# Designing a minibinder against a phage HNH endonuclease

The target is a putative DNA-binding HNH endonuclease from Perisivirus Pr, possibly just one domain of it. Its binding site combines helices, strands and loops, offering nonpolar side chains, charged groups and exposed backbone. The starting design, an 83-residue minibinder, meets it mainly through helix 3.

Target sequence: MDYDCISKLIKYSPESGKLFWVKRDDVCKSWNTRYAGKEAFTATLNGYKYGKILGKNYYAHRIAWLIMNGEFADEIDHIDGNRSNNIYNNLRSVSHQNNMKKYNYAVKQ

Starting binder: SVENEVLDELEAFADEHFPDPEVRRKVRRYAAKTRGRLSAERVTHVLYKVLKDYQNSPNADPETYASFLAFIERQLARLRAAQ

All structures and outcomes here are computer predictions; no binding has been measured. Each step mutates the baseline, the best binder so far, and is compared with it.

## Step 1: R37H, R42Y, H45Y, K49W

Binder R37 forms a salt bridge with target D4, and R42 hydrogen-bonds to target Y3. H45 bonds to the target's Y12 backbone and rests against P14 and M68, while K49 bonds to its M68 backbone and touches M68 and Y88. Would this variant be a stronger or a weaker candidate?

Much weaker, the prediction suggests. No reliable complex emerges. Rings replacing these polar side chains may disrupt their bonds, but no single mutation can be blamed.

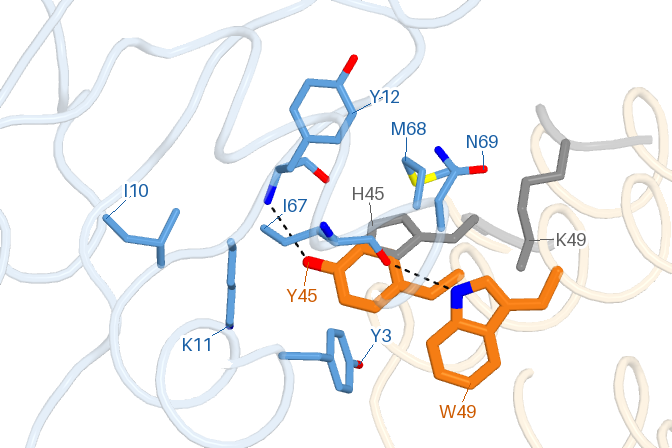
H45Y and K49W near target Y12 and M68, with old side chains gray, new ones orange and target residues blue. Here and below, any dashes link polar atoms that lie close in one sampled model; the text goes by what most predictions agree on, which may be fewer bonds.

## Step 2: K49R

Binder K49 contacts target M68 and Y88. Does arginine render the binder less effective?

Yes, it is predicted to be less effective. R49 keeps the M68 contacts but loses Y88, and binder R37's salt bridge disappears. The charge is unchanged, so arginine's broader tip may fit less well.

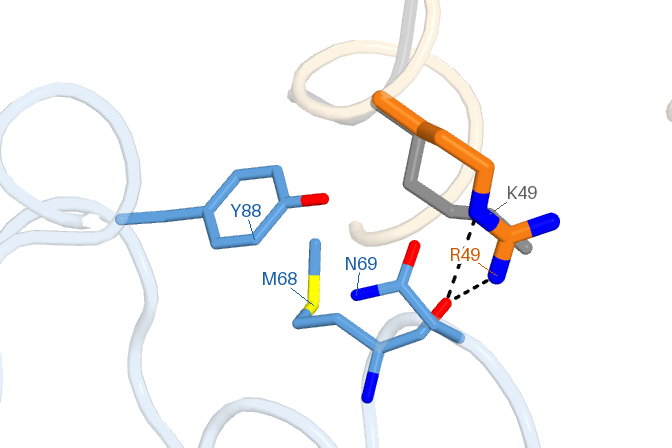
K49R with target M68, N69 and Y88.

## Step 3: K52H, N56Y

Binder K52 lies against target Y88 and hydrogen-bonds to the backbone of Y88 and L91. N56 has no lasting contact. Would these mutations help or hurt?

Neither, really, in the prediction. H52 keeps the Y88 packing and L91 bond, and Y56 reaches target I79 and R92. Losses may offset that gain: the Y88 backbone bond, binder R37's salt bridge, R42's hydrogen bond and K49's contact with target Y88.

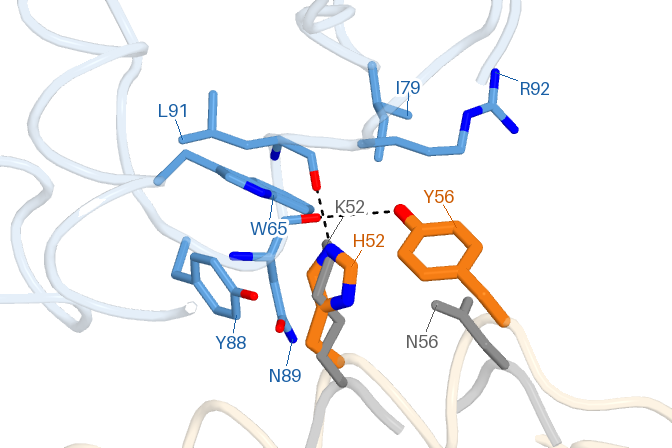
K52H and N56Y with target I79, Y88, L91 and R92.

## Step 4: R42E, Y48W, K49L, K52F

Binder R42 bonds to target Y3, Y48 covers target P14 and E15, and K49 and K52 bond to the target's backbone. Is this set harmful or helpful to the complex?

Very harmful, as modelled, leaving no dependable placement. Leucine and phenylalanine side chains cannot donate hydrogen bonds, a plausible cause, though the charge reversal and larger ring could also contribute.

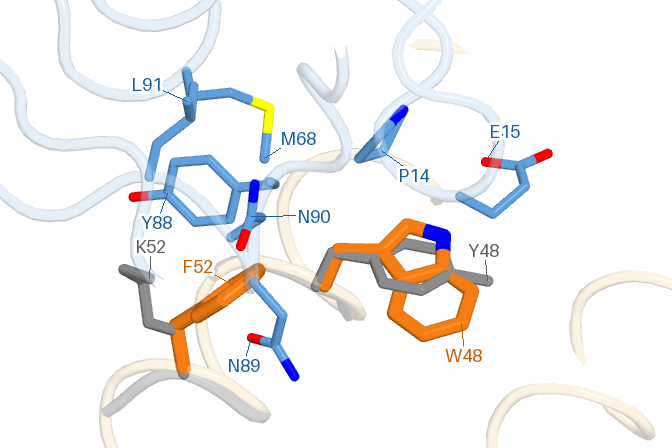
K52F and Y48W, overlaid on the baseline's pose, near target P14, E15, Y88 and L91.

## Step 5: L51E, K52M

Binder L51 has no regular target partner, while K52 bonds to target Y88 and L91. Is binding increased, decreased or unchanged?

Predicted binding is greatly decreased, and the docking becomes uncertain. Methionine resembles lysine's stalk but lacks its bonding amine. Glutamate might also unsettle a position that suits leucine.

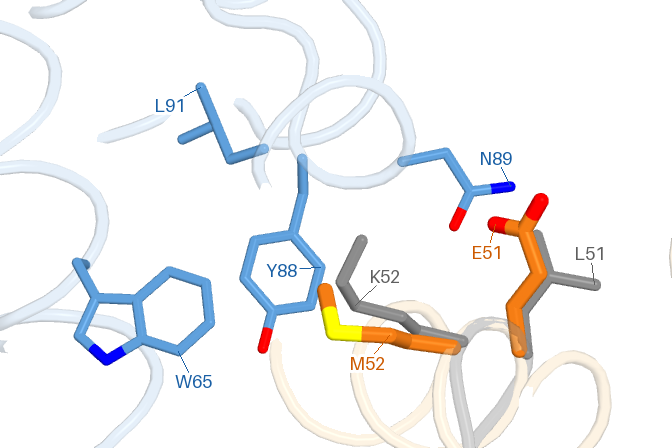
K52M and L51E, overlaid on the baseline's pose, near target Y88, N89 and L91.

## Step 6: K49R, L51M

Binder K49 touches target M68 and Y88; L51 has no persistent contact. Would this pair strengthen the binder's grip?

No, the predicted grip weakens sharply, with no convincing arrangement. K49R alone does less damage, so L51M seems to add to it, perhaps by disturbing the binder's own packing.

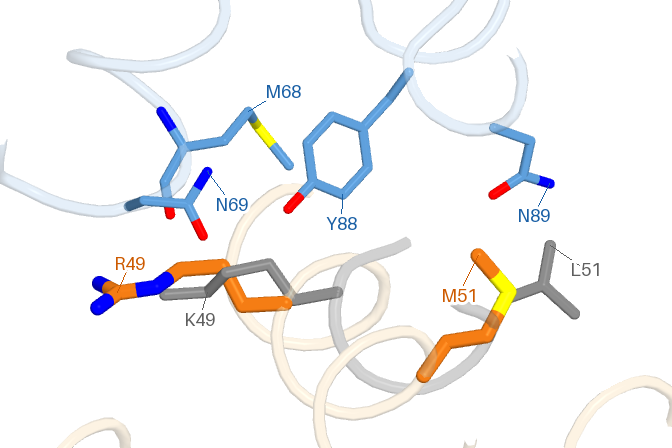
K49R and L51M near target M68, Y88 and N89.

## Step 7: R37K, E41D, R42V, K49I

Binder R37, E41 and R42 meet target D4, K11 and Y3 respectively, and K49 bonds to target M68. Would this variant be a stronger or a weaker candidate?

Far weaker, by the prediction, which cannot place it reliably. Every replacement is shorter and may fall short of its partner. Valine and isoleucine also lack side-chain donors.

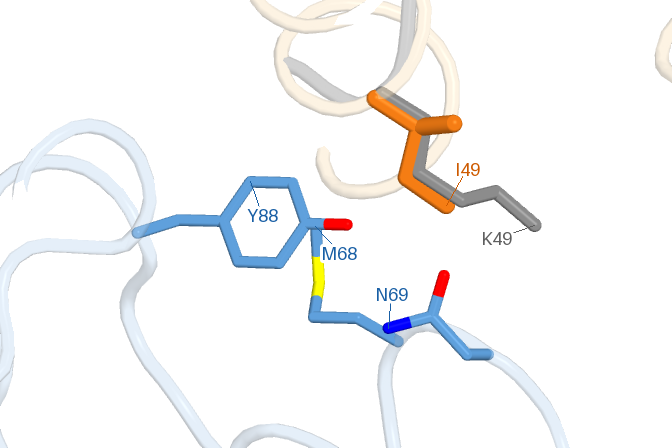
K49I, overlaid on the baseline's pose, with target M68, N69 and Y88.

## Step 8: P19E, Y48W

Binder P19 sits in a loop without steady target contact, and Y48 rests on target P14 and E15. Do these mutations make the binder less effective?

Yes, much less effective in the model, and no clear binding mode remains. Tryptophan may be too bulky here, or losing proline may loosen the loop.

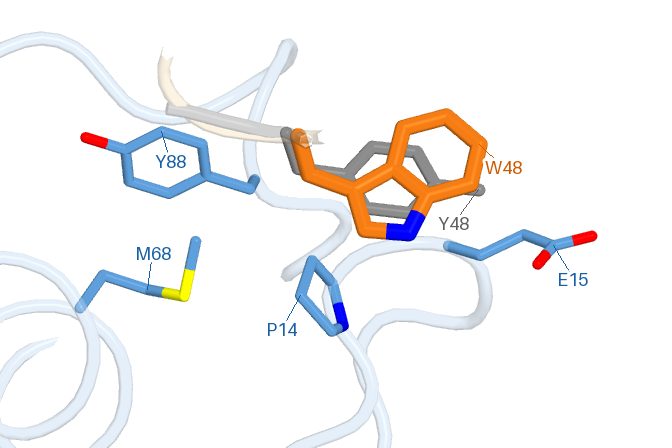
Y48W with target P14, E15, M68 and Y88.

## Step 9: E41Q, K49R, K52R, Q55R

Binder E41 touches target K11, K49 and K52 bond to the target's backbone, and Q55 has no settled partner. Would this set help or hurt?

It is predicted to hurt badly, giving no trustworthy complex. K49R is already unfavorable alone, and the added bulk and positive charge may compound that.

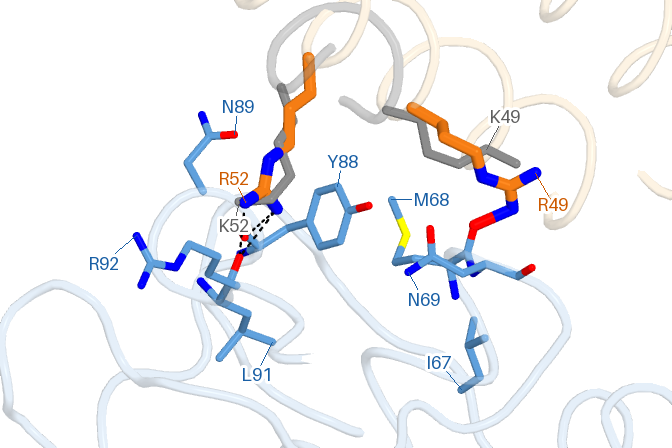
K52R and K49R near target M68, Y88, L91 and R92.

## Step 10: V27A, K52H, Y54H, N56Y

Binder K52 engages target Y88 and L91. V27 in helix 2, and Y54 and N56 in helix 3, make no lasting contact. Is this combination harmful or helpful?

Helpful, the prediction says, and it becomes the baseline. H52 nestles against target W65 and Y88 and bonds to the L91 backbone. Y56 covers target I79 and R92 and bonds to the backbone of N89, which binder L51 and Q55 now also reach. Binder R37's salt bridge and K49's contact with target Y88 are lost.

Only V27A and Y54H distinguish this from step 3. Neither new residue steadily touches the target, so one or both may help by adjusting how helix 3 sits.

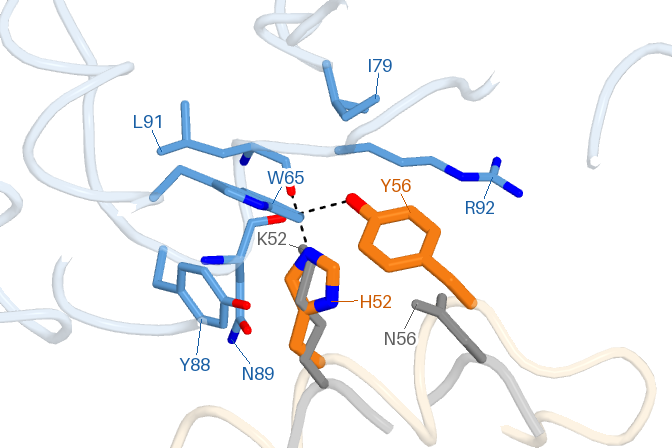
K52H and N56Y with target W65, I79, Y88, N89, L91 and R92.

## Step 11: Y65Q

Binder Y65, in helix 4, hydrogen-bonds to target N89. Does glutamine leave binding increased, decreased or unchanged?

Predicted binding is increased, and Y65Q is kept. Q65 makes no steady contact, but binder Q55 now packs against target N89. Removing the ring may give Q55 room to settle.

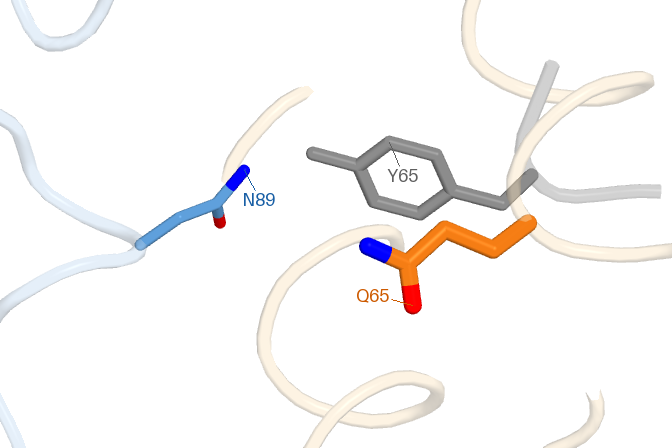
Y65Q with target N89.

## Step 12: V46A, N59K

Neither binder V46, in helix 3, nor N59, in a loop, consistently touches the target. Would these mutations strengthen the grip?

Yes, the modelled grip strengthens, and both join the baseline. Neither new residue gains a steady partner, so the contacts leave this improvement unexplained.

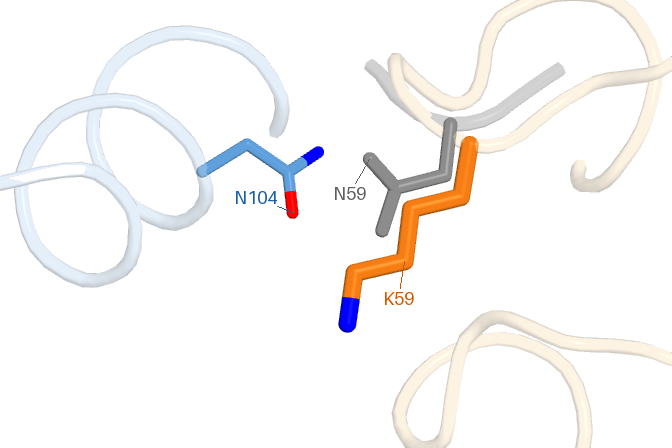
N59K with target N104.

## Step 13: E22K, R37Y, E41K, R42H

Binder E22 lies against target Y103, and E41 against target K11. R37 now only grazes target Y3 and D4, and R42 only brushes Y3. Would this variant be a stronger or a weaker candidate?

A far weaker one, as computed, with no credible docking. A lysine facing target K11 could be repelled, although the other mutations cannot be ruled out.

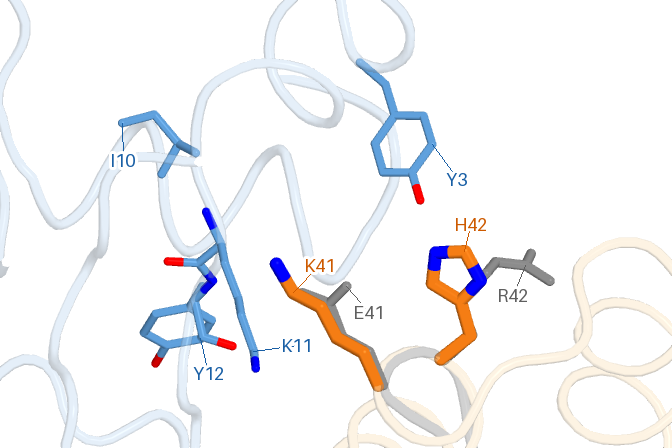
E41K and R42H, overlaid on the baseline's pose, near target Y3 and K11.

## Step 14: R42N

Binder R42 makes only glancing contact with target Y3. Does asparagine render the binder less effective?

No, it is predicted to be about equally effective, and the baseline keeps R42. N42 has no steady partner, suggesting that this contact now contributes little.

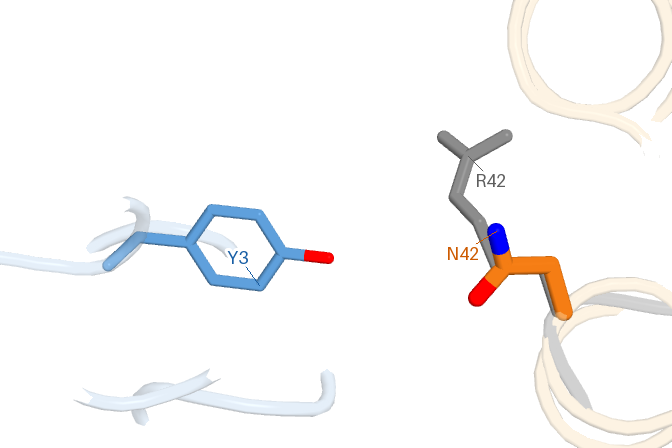
R42N with target Y3.

## Step 15: H52F

Binder H52 sits against target W65 and Y88 and bonds to the L91 backbone. Would phenylalanine help or hurt?

It hurts greatly in the prediction, and the binder loses its defined placement. Phenylalanine is aromatic but slightly larger, and it lacks the hydrogen-bonding nitrogen that histidine and lysine offer. That bond probably matters, though it may not suffice, since the K52R variant also fares poorly.

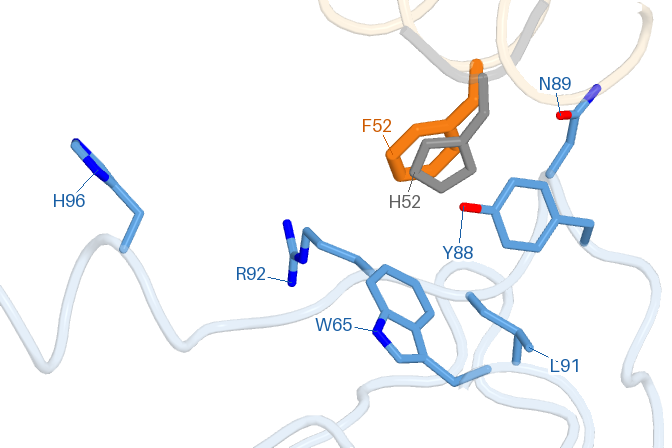
H52F with target W65, Y88 and L91.

## Step 16: E22D, Y48R, Q55A, Y56I

Binder E22 touches target Y103, and Y48 covers target P14 and E15. Q55 and Y56 bond to target N89, with Y56 also resting on I79 and R92. Is this set harmful or helpful?

Strongly harmful, as predicted, with no reliable complex, so the baseline stands. Losing both tyrosine rings and the side-chain bonding groups at 55 and 56 probably contributes, but the effects cannot be separated.

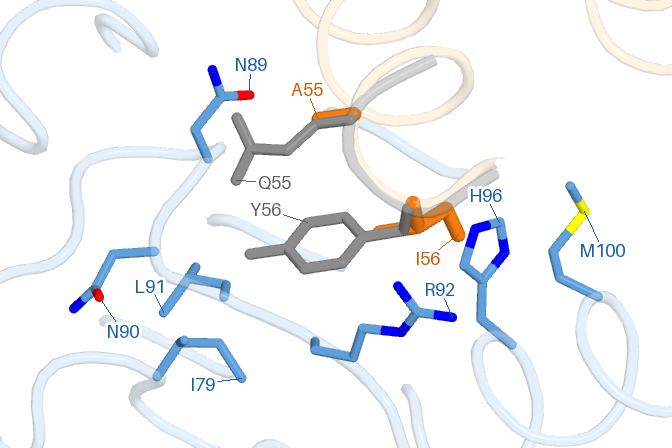
Y56I and Q55A, overlaid on the baseline's pose, near target I79, N89 and R92.

## What this target wants

The best design comes from step 12 and carries V27A, V46A, K52H, Y54H, N56Y, N59K and Y65Q. It is predicted to bind far better than the start, with a confidently modelled interface.

Final binder: SVENEVLDELEAFADEHFPDPEVRRKARRYAAKTRGRLSAERVTHALYKVLHDHQYSPKADPETQASFLAFIERQLARLRAAQ

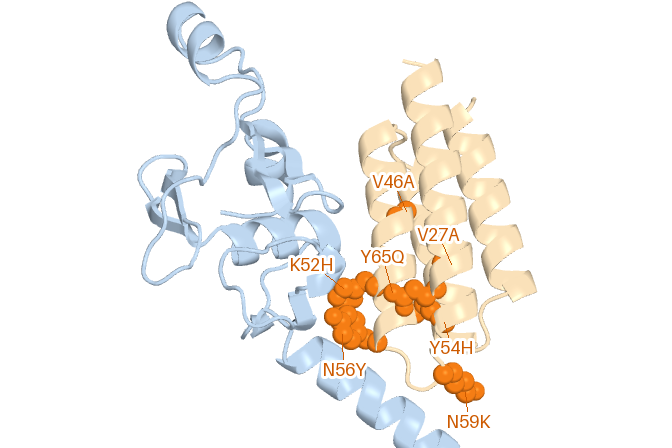
The final complex, with the target pale blue, the binder pale orange and side chains that differ from the start as orange spheres.

The predictions favor a helix 3 whose side chains both pack and hydrogen-bond to the target's backbone: H45 at target Y12, K49 at M68, H52 at L91, and Q55 and Y56 at N89. Single mutations support lysine over arginine at 49 and histidine over phenylalanine at 52.

The modelled interface also uses tyrosine rings, with binder Y48 over target P14 and E15, and Y56 over I79 and R92. Binder E41 meets target K11 and L51 meets N89, while E22 and P58 reach target Y103 and N104. Binder R37's salt bridge and R42's hydrogen bond appear dispensable, and glutamine is preferred to tyrosine at 65.

The predictions argue most directly against arginine at 49 and phenylalanine at 52. On evidence from combined mutations only, they also discourage other nonpolar residues at those positions, replacing Y48 or L51, and putting a positive charge at 41.